# Interface variants of a nanobody designed against an Acinetobacter DUF3077 protein

The target was a DUF3077 domain-containing protein from Acinetobacter.

Target sequence: MPNQINKTAANHLEDAQVYLESLESVLLRLYTSYDQCDLSDDKAKAMLSVCEVLANGALEDIESASVKTKLYISAYIDLANGIVVTIDELSDFNLAKGHTAAAIHGLFLVAGQLKESLETAVYAVMKGGAA

Starting nanobody (VHH), numbered sequentially: QWQLVESGGGLVQAGGSLRLSCTASGFLGKLGSVAWYRQTAGNEREWVAFITLYGDTDYAKSVKGRFTISRDNAKNTVYLQMNSLKPEDTAVYYCATIRLTSSGPRPLHWGQGTPVTVSS

Here is the predicted structure of the unmutated complex.
Amino acid sequence: MPNQINKTAANHLEDAQVYLESLESVLLRLYTSYDQCDLSDDKAKAMLSVCEVLANGALEDIESASVKTKLYISAYIDLANGIVVTIDELSDFNLAKGHTAAAIHGLFLVAGQLKESLETAVYAVMKGGAA
Amino acid sequence: QWQLVESGGGLVQAGGSLRLSCTASGFLGKLGSVAWYRQTAGNEREWVAFITLYGDTDYAKSVKGRFTISRDNAKNTVYLQMNSLKPEDTAVYYCATIRLTSSGPRPLHWGQGTPVTVSS
């Protein structure tokens, strides 16, 4: 048995929250760099690559929690997928800069919202799905 | 450009076993969630099994108990151990990276496929 299989669904969701907190921080720095017009294409691409890693980390943890519980975290997995897809789209610097900055700010807000919503999911998983 | 490369397909008699491998070649990071699919002539690709980065798995009903999916994250490789093979398992087997959604696995990047033939 691989040692990594012992994580509980609650532990997975808590780890996803850590990824999302880190993602929030990087997105905010990226947004402020765009807003101040202080961002090269290379720096933006590097920072978006870090965001992609963090978002995928959160998604992988939410995926495993979803498999273990099967039921009530599927809305969170869809939102995490949406975050990953949006970062992937932004990594193509064919988007207009104004739209890119607004999209980055939106991602920052949604990542924070998902992070906070997972606190409710952690509580529900620890109680065995009982209200 | 990175690619998924399947190997291990071939001809086997009914009741036999095969082990398929799916390895990321030229990949820059950790290989995330991966699924195996299979396709028979004239049909859509059919989901067979998936495995998350952390080793959580699920299987199609038609293969549960006979097939086992596993992974070696150090090698960026996912395996499909196929036991008690039946002629109905004859197909081209594809691995794919996936994202899990509320509607099930959604494939993102496909390998080229490896043919498996199970003779009577």
């Amino acid at each position: 048995m691989p040692n990594q299989i012992n994580k509980t669904a609650a532990n997975h969701l808590e780890d996803a929250q850590v990824y999302l907190e880190s993602l929030e921080s990087v997105l905010l720095r990226l947004y402020t760099s765009y807003d101040q017009c202080d961002l090269s294409d290379d720096k933006a691409k590097a920072m978006l690559s870090v965001c992609e890693v963090l978002a995928n980390g959160a998604l992988e943890d939410i995926e495993s929690a979803s498999v273990k519980t099967k039921l009530y975290i599927s809305a969170y997995i869809d939102l995490a997928n949406g975050i990953v897809v949006t970062i992937d789209e932004l990594s193509d610097f064919n988007l207009a800069k104004g739209h890119t900055a607004a999209a980055i700010h939106g991602l920052f807000l949604v990542a924070g919202q998902l992070k906070e919503s997972l606190e409710t999911a952690v509580y529900a998983v620890m109680k065995g799905g009982a209200a | 450009q990175w690619q998924l490369v399947e190997s291990g397909g071939g001809l086997v008699q009914a009741g036999g076993s095969l082990r398929l491998s799916c390895t990321a070649s030229g990949f820059l990071g950790k290989l995330g969630s991966v699924a195996w699919y299979r396709q028979t002539a004239g049909n859509e690709r059919e989901w067979v099994a998936f495995i998350t980065l952390y080793g959580d798995t699920d299987y199609a009903k038609s293969v549960k108990g006979r097939f086992t999916i596993s992974r070696d994250n150090a090698k960026n490789t996912v395996y499909l151990q196929m036991n008690s093979l039946k002629p109905e398992d004859t197909a081209v087997y594809y691995c794919a990276t996936i994202r899990l959604t509320s509607s099930g696995p959604r494939p993102l990047h496909w390998g080229q496929g490896t043919p498996v033939t199970v003779s009577s």

All structures were computed, and every binding outcome was inferred from them rather than measured.

## The CDR2 loop

Trial 1 introduced T52N into CDR2 of the starting design, the first incumbent. Binder T52 rested against target E63 and formed a hydrogen bond with target S64. The variant ranked far worse and could not be placed reliably on the target. Asparagine can also form hydrogen bonds, so the loss may reflect a need for the compact, branched shape of threonine.

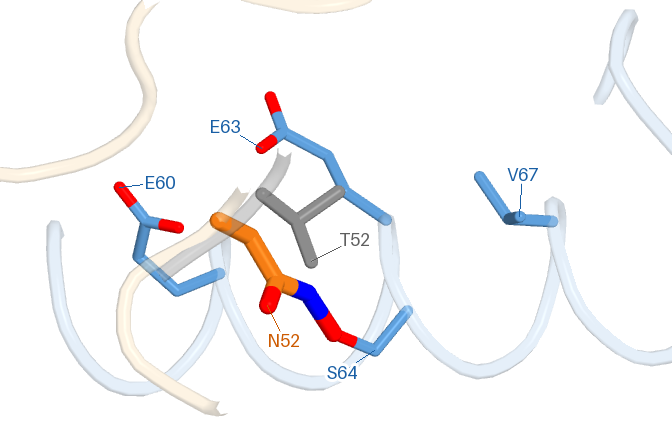
T52N, with the old side chain in gray, the new one in orange and target E60, E63, S64 and V67 in blue. Dashes in these pictures mark polar contacts in a single prediction; the text goes by what most predictions agree on, which may be fewer bonds.

Trial 2 made the mutation G55L at a CDR2 glycine that had no consistent contact with the target. Predicted binding was much weaker, and the binding geometry was uncertain. Lost contacts could not explain this, but glycine permits backbone angles that are unfavorable for leucine, and the loop may have needed them to position its neighboring residues.

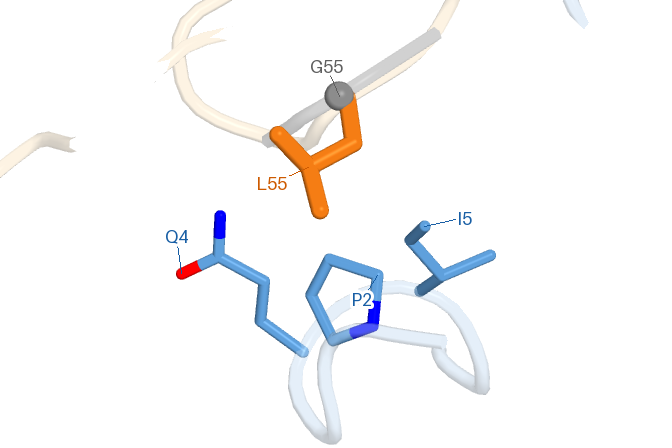
G55L, superimposed on the incumbent's pose, with target P2, Q4 and I5.

In trial 3, Y54Q replaced a CDR2 tyrosine that lay against target H12, E60, D61 and S64 and hydrogen-bonded to D61. This design ranked far below the incumbent and gave no dependable complex. Glutamine retains a polar tip, but it probably could not replace the broad surface of the aromatic ring.

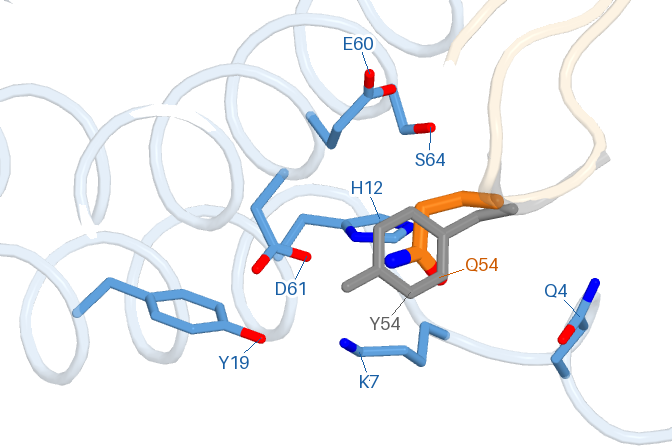
Y54Q, overlaid on the incumbent's pose, with target Q4, K7, H12, Y19, E60, D61 and S64.

## CDR2 with CDR1 and CDR3

Trial 4 combined S33H in CDR1 with D56L in CDR2. Binder S33 hydrogen-bonded to target E63. Binder D56 touched target S64, V67 and K68, forming a hydrogen bond with S64 and a salt bridge with K68. The pair greatly weakened predicted binding, leaving the new contacts undetermined. Leucine can form neither of the aspartate's polar interactions, and histidine may have crowded the serine's site, but the two effects could not be separated.

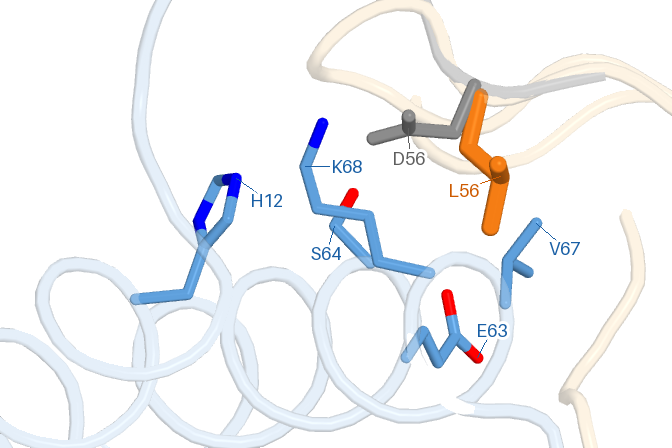
D56L, placed on the incumbent's pose, with target H12, E63, S64, V67 and K68.

Trial 5 paired L53I in CDR2 with L100Y in CDR3. Binder L53 leaned on target E60, while binder L100 lay against target E63 and used its backbone to hydrogen-bond to E63 and N81. The variant ranked much worse, and no convincing arrangement emerged. Isoleucine branches closer to the backbone than leucine, and the larger tyrosine might have displaced the CDR3 backbone from its partners. Either change could have been responsible.

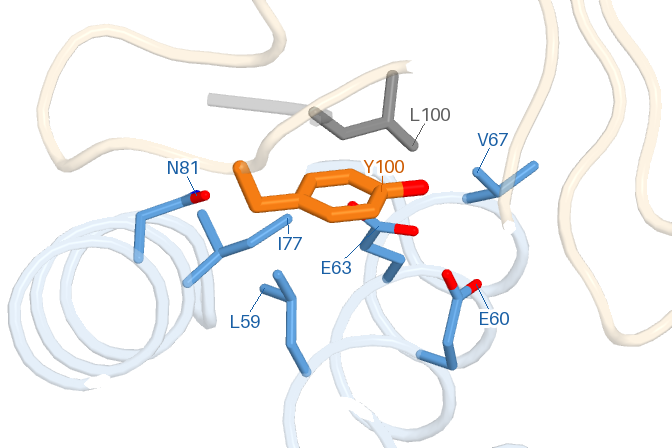
L100Y, superimposed on the incumbent's pose, with target L59, E60, E63, V67, I77 and N81.

In trial 6, D58G removed a CDR2 side chain that made no persistent contact with the target. Predicted binding became far weaker, and the nanobody's placement was unreliable. The contacts offered no explanation, although a glycine here may have loosened the backbone that supports the loop.

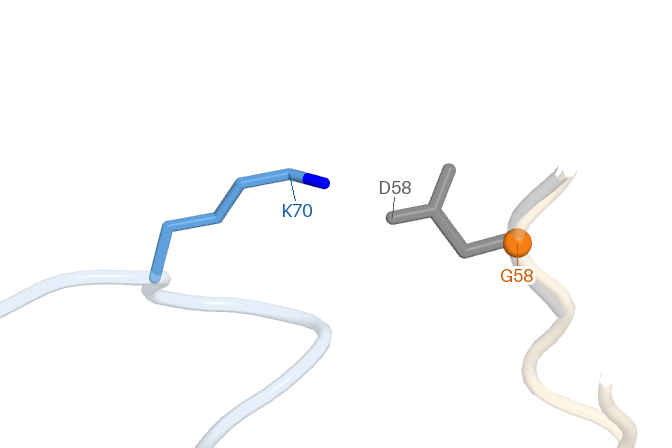
D58G, overlaid on the incumbent's pose, with target K70.

Trial 7 introduced L53N in CDR2 and S102L in CDR3. Binder L53 touched target E60, and binder S102 hydrogen-bonded to target D78 through both its backbone and its side chain. The result ranked far worse, without a well-defined binding mode. Losing the serine hydroxyl and losing nonpolar surface at position 53 were both plausible causes, and neither was tested alone.

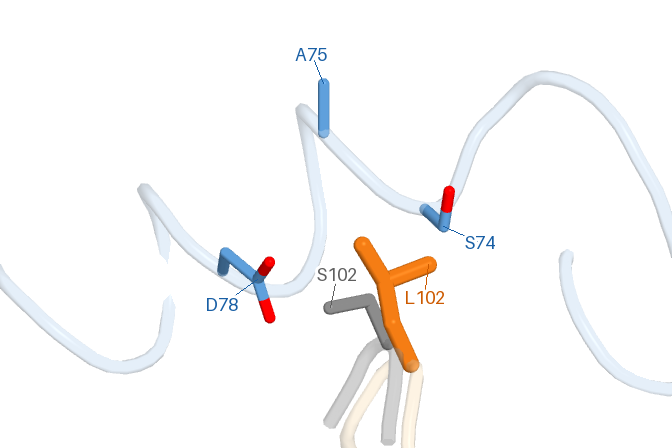
S102L, placed on the incumbent's pose, with target S74, A75 and D78.

Trial 8 applied Y54P to the CDR2 tyrosine that contacted target H12, E60, D61 and S64. Much weaker binding was predicted, and no new contacts could be assigned. Proline lacks both the aromatic ring and the hydroxyl, and it also restricts the backbone. Together with Y54Q, this suggested that the tyrosine side chain was an important part of the interface.

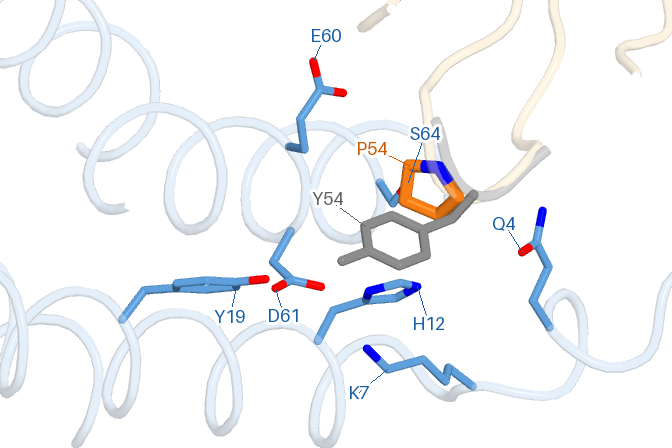
Y54P, superimposed on the incumbent's pose, with target Q4, K7, H12, Y19, E60, D61 and S64.

Trial 9 joined S33K in CDR1 to T57M in CDR2. Binder S33 hydrogen-bonded to target E63, whereas binder T57 only grazed target V67. The design ranked far below the incumbent, and its position on the target was uncertain. Although lysine complements glutamate in charge, it may have been too long for a site where serine already reached E63. The longer methionine could equally have disturbed CDR2.

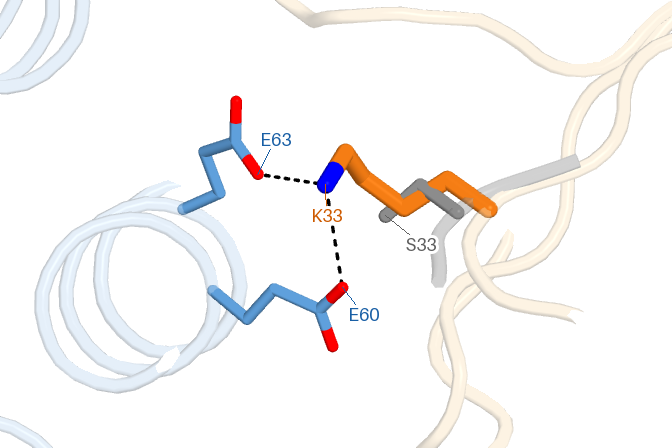
S33K, shown with target E60 and E63.

Trial 10 combined L53Y in CDR2 with S103R in CDR3. Binder L53 rested on target E60, and binder S103 had no regular partner on the target. Predicted binding was far weaker, with no trustworthy model of the complex. Both mutations added bulk and the arginine added charge, but the contacts did not reveal which change mattered. The starting design remained the incumbent.

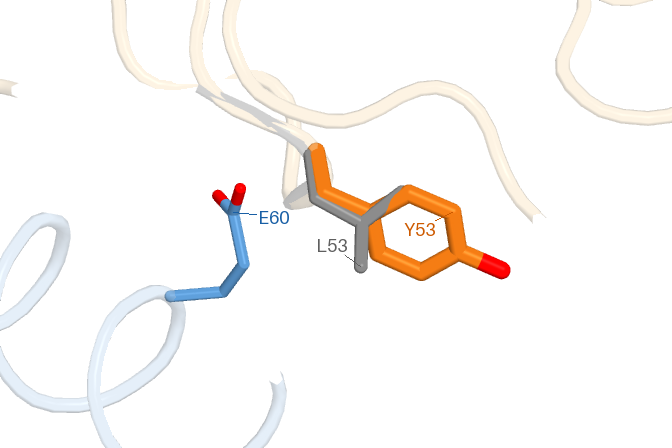
L53Y, overlaid on the incumbent's pose, with target E60.

Trial 11 combined K30R in CDR1 with L53Y in CDR2. Binder K30 made no stable contact with the target, and binder L53 rested on target E60. The variant ranked far better and became the incumbent, so both mutations were carried forward. R30 hydrogen-bonded to target Y19 and lay against target E60, with which it formed a salt bridge, while Y53 maintained the contact with E60.

Arginine keeps the charge of lysine but spreads it over a flat group that can donate hydrogen bonds in several directions, which may have let it engage Y19 and E60 together. The new contacts made K30R a plausible source of the gain, although no variant isolated it. Tyrosine at position 53 was at least tolerated here, suggesting that the loss in trial 10 involved S103R or that Y53 depended on R30.

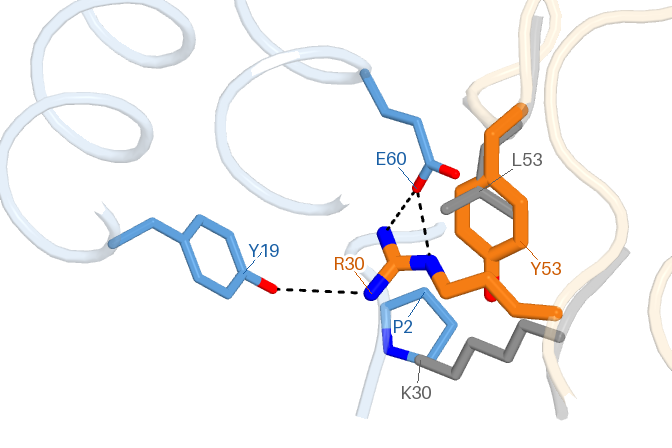
K30R and L53Y, shown with target P2, Y19 and E60.

## CDR2 along the target's helical surface

In trial 12, Y54K replaced the CDR2 tyrosine, which in the new incumbent touched target N3, H12, E60, D61 and S64 and hydrogen-bonded to D61. Predicted binding weakened sharply, and the complex was poorly defined. A positive charge near the target's E60 and D61 did not compensate for the tyrosine. As with glutamine and proline, loss of the aromatic ring was a likely cause.

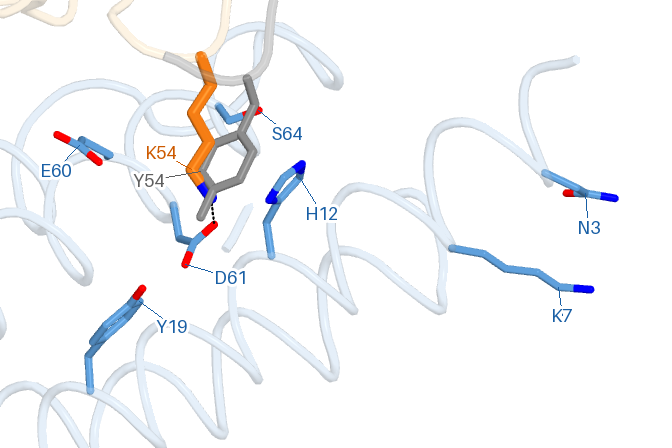
Y54K, shown with target N3, K7, H12, Y19, E60, D61 and S64.

Trial 13 made the CDR2 mutations F50I and T52Y. Binder F50 made a hydrophobic contact with target V67, and binder T52 touched target E63 while hydrogen-bonding to S64. The pair ranked much worse, and the prediction did not settle on a credible orientation. Isoleucine may have fallen short of V67, or tyrosine may have overfilled the threonine's space. The latter would agree with the shape preference suggested by T52N, but the effects were not separable.

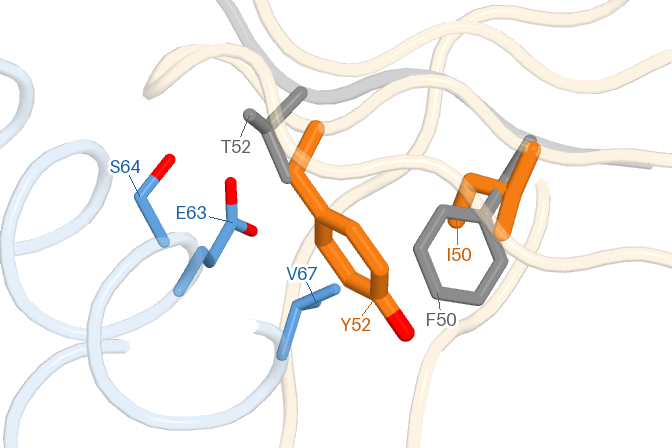
T52Y and F50I, placed on the incumbent's pose, with target E63, S64 and V67.

Trial 14 introduced T57S at a CDR2 position that only brushed target V67. Predicted binding was stronger, and the variant became the incumbent, carrying S57 along with R30 and Y53. The serine's contact with V67 was just as marginal, so the contacts did not account for the gain. Removing a methyl group while keeping the hydroxyl may have eased the local conformation of CDR2.

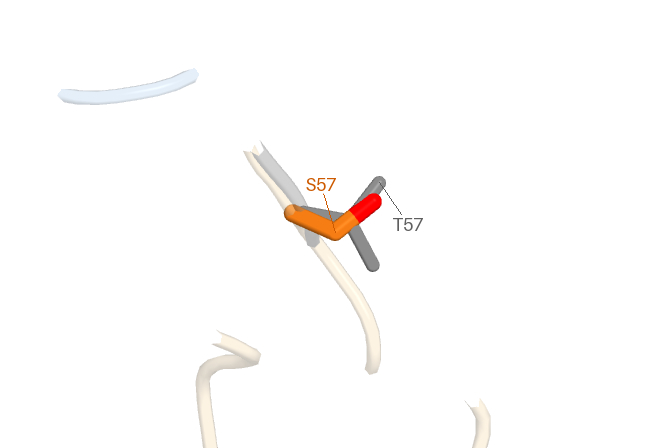
T57S, with no target residue near enough to be drawn.

In trial 15, D56Q replaced the CDR2 aspartate that sat against target S64, V67 and K68, hydrogen-bonding to S64 and pairing its charge with K68. The design ranked far worse and had no reliable placement. Glutamine is polar, but it is longer than aspartate and cannot form the salt bridge. A need for a short, negatively charged side chain would fit both this result and the variant containing D56L.

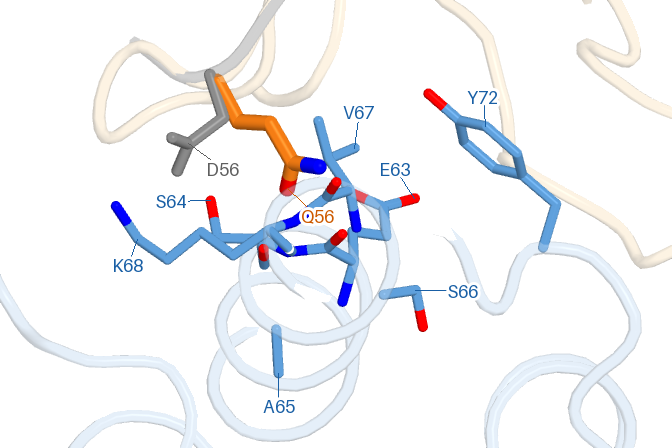
D56Q, superimposed on the incumbent's pose, with target E63, S64, A65, S66, V67, K68 and Y72.

Trial 16 paired Y53V with S57N, both in CDR2. Binder Y53 lay against target E60, and binder S57 lightly touched target V67. Predicted binding was far weaker than for the incumbent. V53 still contacted E60 and N57 still grazed V67, so the contact pattern left the loss unexplained. Valine may have covered less of E60, or asparagine may have suited the loop less well than serine.

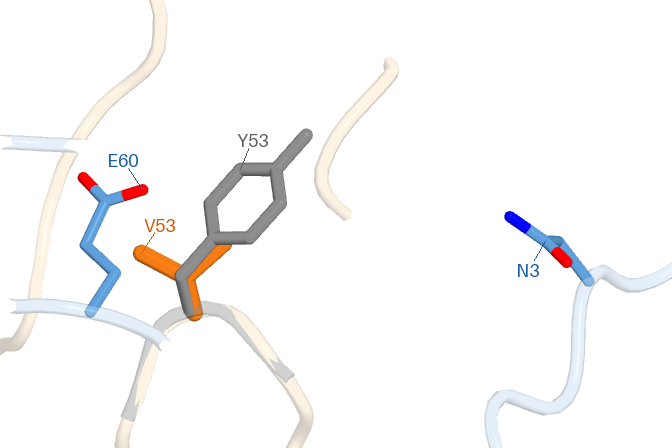
Y53V, shown with target N3 and E60.

## The interface as a whole

The best design overall came from trial 14 and carried K30R, L53Y and T57S. It ranked far better than the starting nanobody, and its interface was predicted with moderate confidence.

Best design: QWQLVESGGGLVQAGGSLRLSCTASGFLGRLGSVAWYRQTAGNEREWVAFITYYGDSDYAKSVKGRFTISRDNAKNTVYLQMNSLKPEDTAVYYCATIRLTSSGPRPLHWGQGTPVTVSS

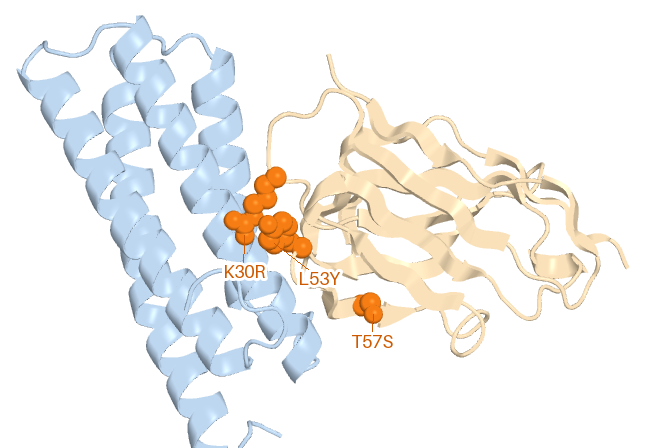
The whole final complex, with the target in pale blue, the binder in pale orange and the side chains that differ from the start as orange spheres.

The predictions favored a binder whose CDR2 fitted closely along the target's helical stretch from E60 to K68. Single mutations supported a tyrosine at binder position 54, reaching across target K7, H12, E60, D61 and S64 in the best design. They also supported a compact threonine at 52 beside target E63 and S64, and a short acidic residue at 56 to engage target S64 and K68. The aromatic binder residue F50 covered target V67, although it was never changed alone.

In CDR1, the favored arrangement had an arginine at 30 linking target Y19 and E60, accompanied by the CDR2 tyrosine at 53, and a small hydroxyl side chain at 33 for target E63. In CDR3, the backbone of binder L100 bonded to target E63 and N81, and binder S102 bonded to target D78. The evidence for all these positions came from paired mutations. Binder R99 contacted target L59 and N81 and formed a salt bridge with D88, and binder R106 hydrogen-bonded to target N81, but neither arginine was varied.

The predictions disfavored removing the aromatic ring at binder position 54, neutralizing 56, or placing larger residues at 52. Positions with little or no target contact also mattered: glycine was preferred to leucine at 55, aspartate to glycine at 58, and serine to threonine at 57. Nearby acidic target residues were not sufficient reason to add positive charge, since variants with lysine at 33 or 54 ranked far worse. Overall, the predictions favored preserving the shape and polar partners of the CDR2 core while extending the interface toward target Y19 and E60.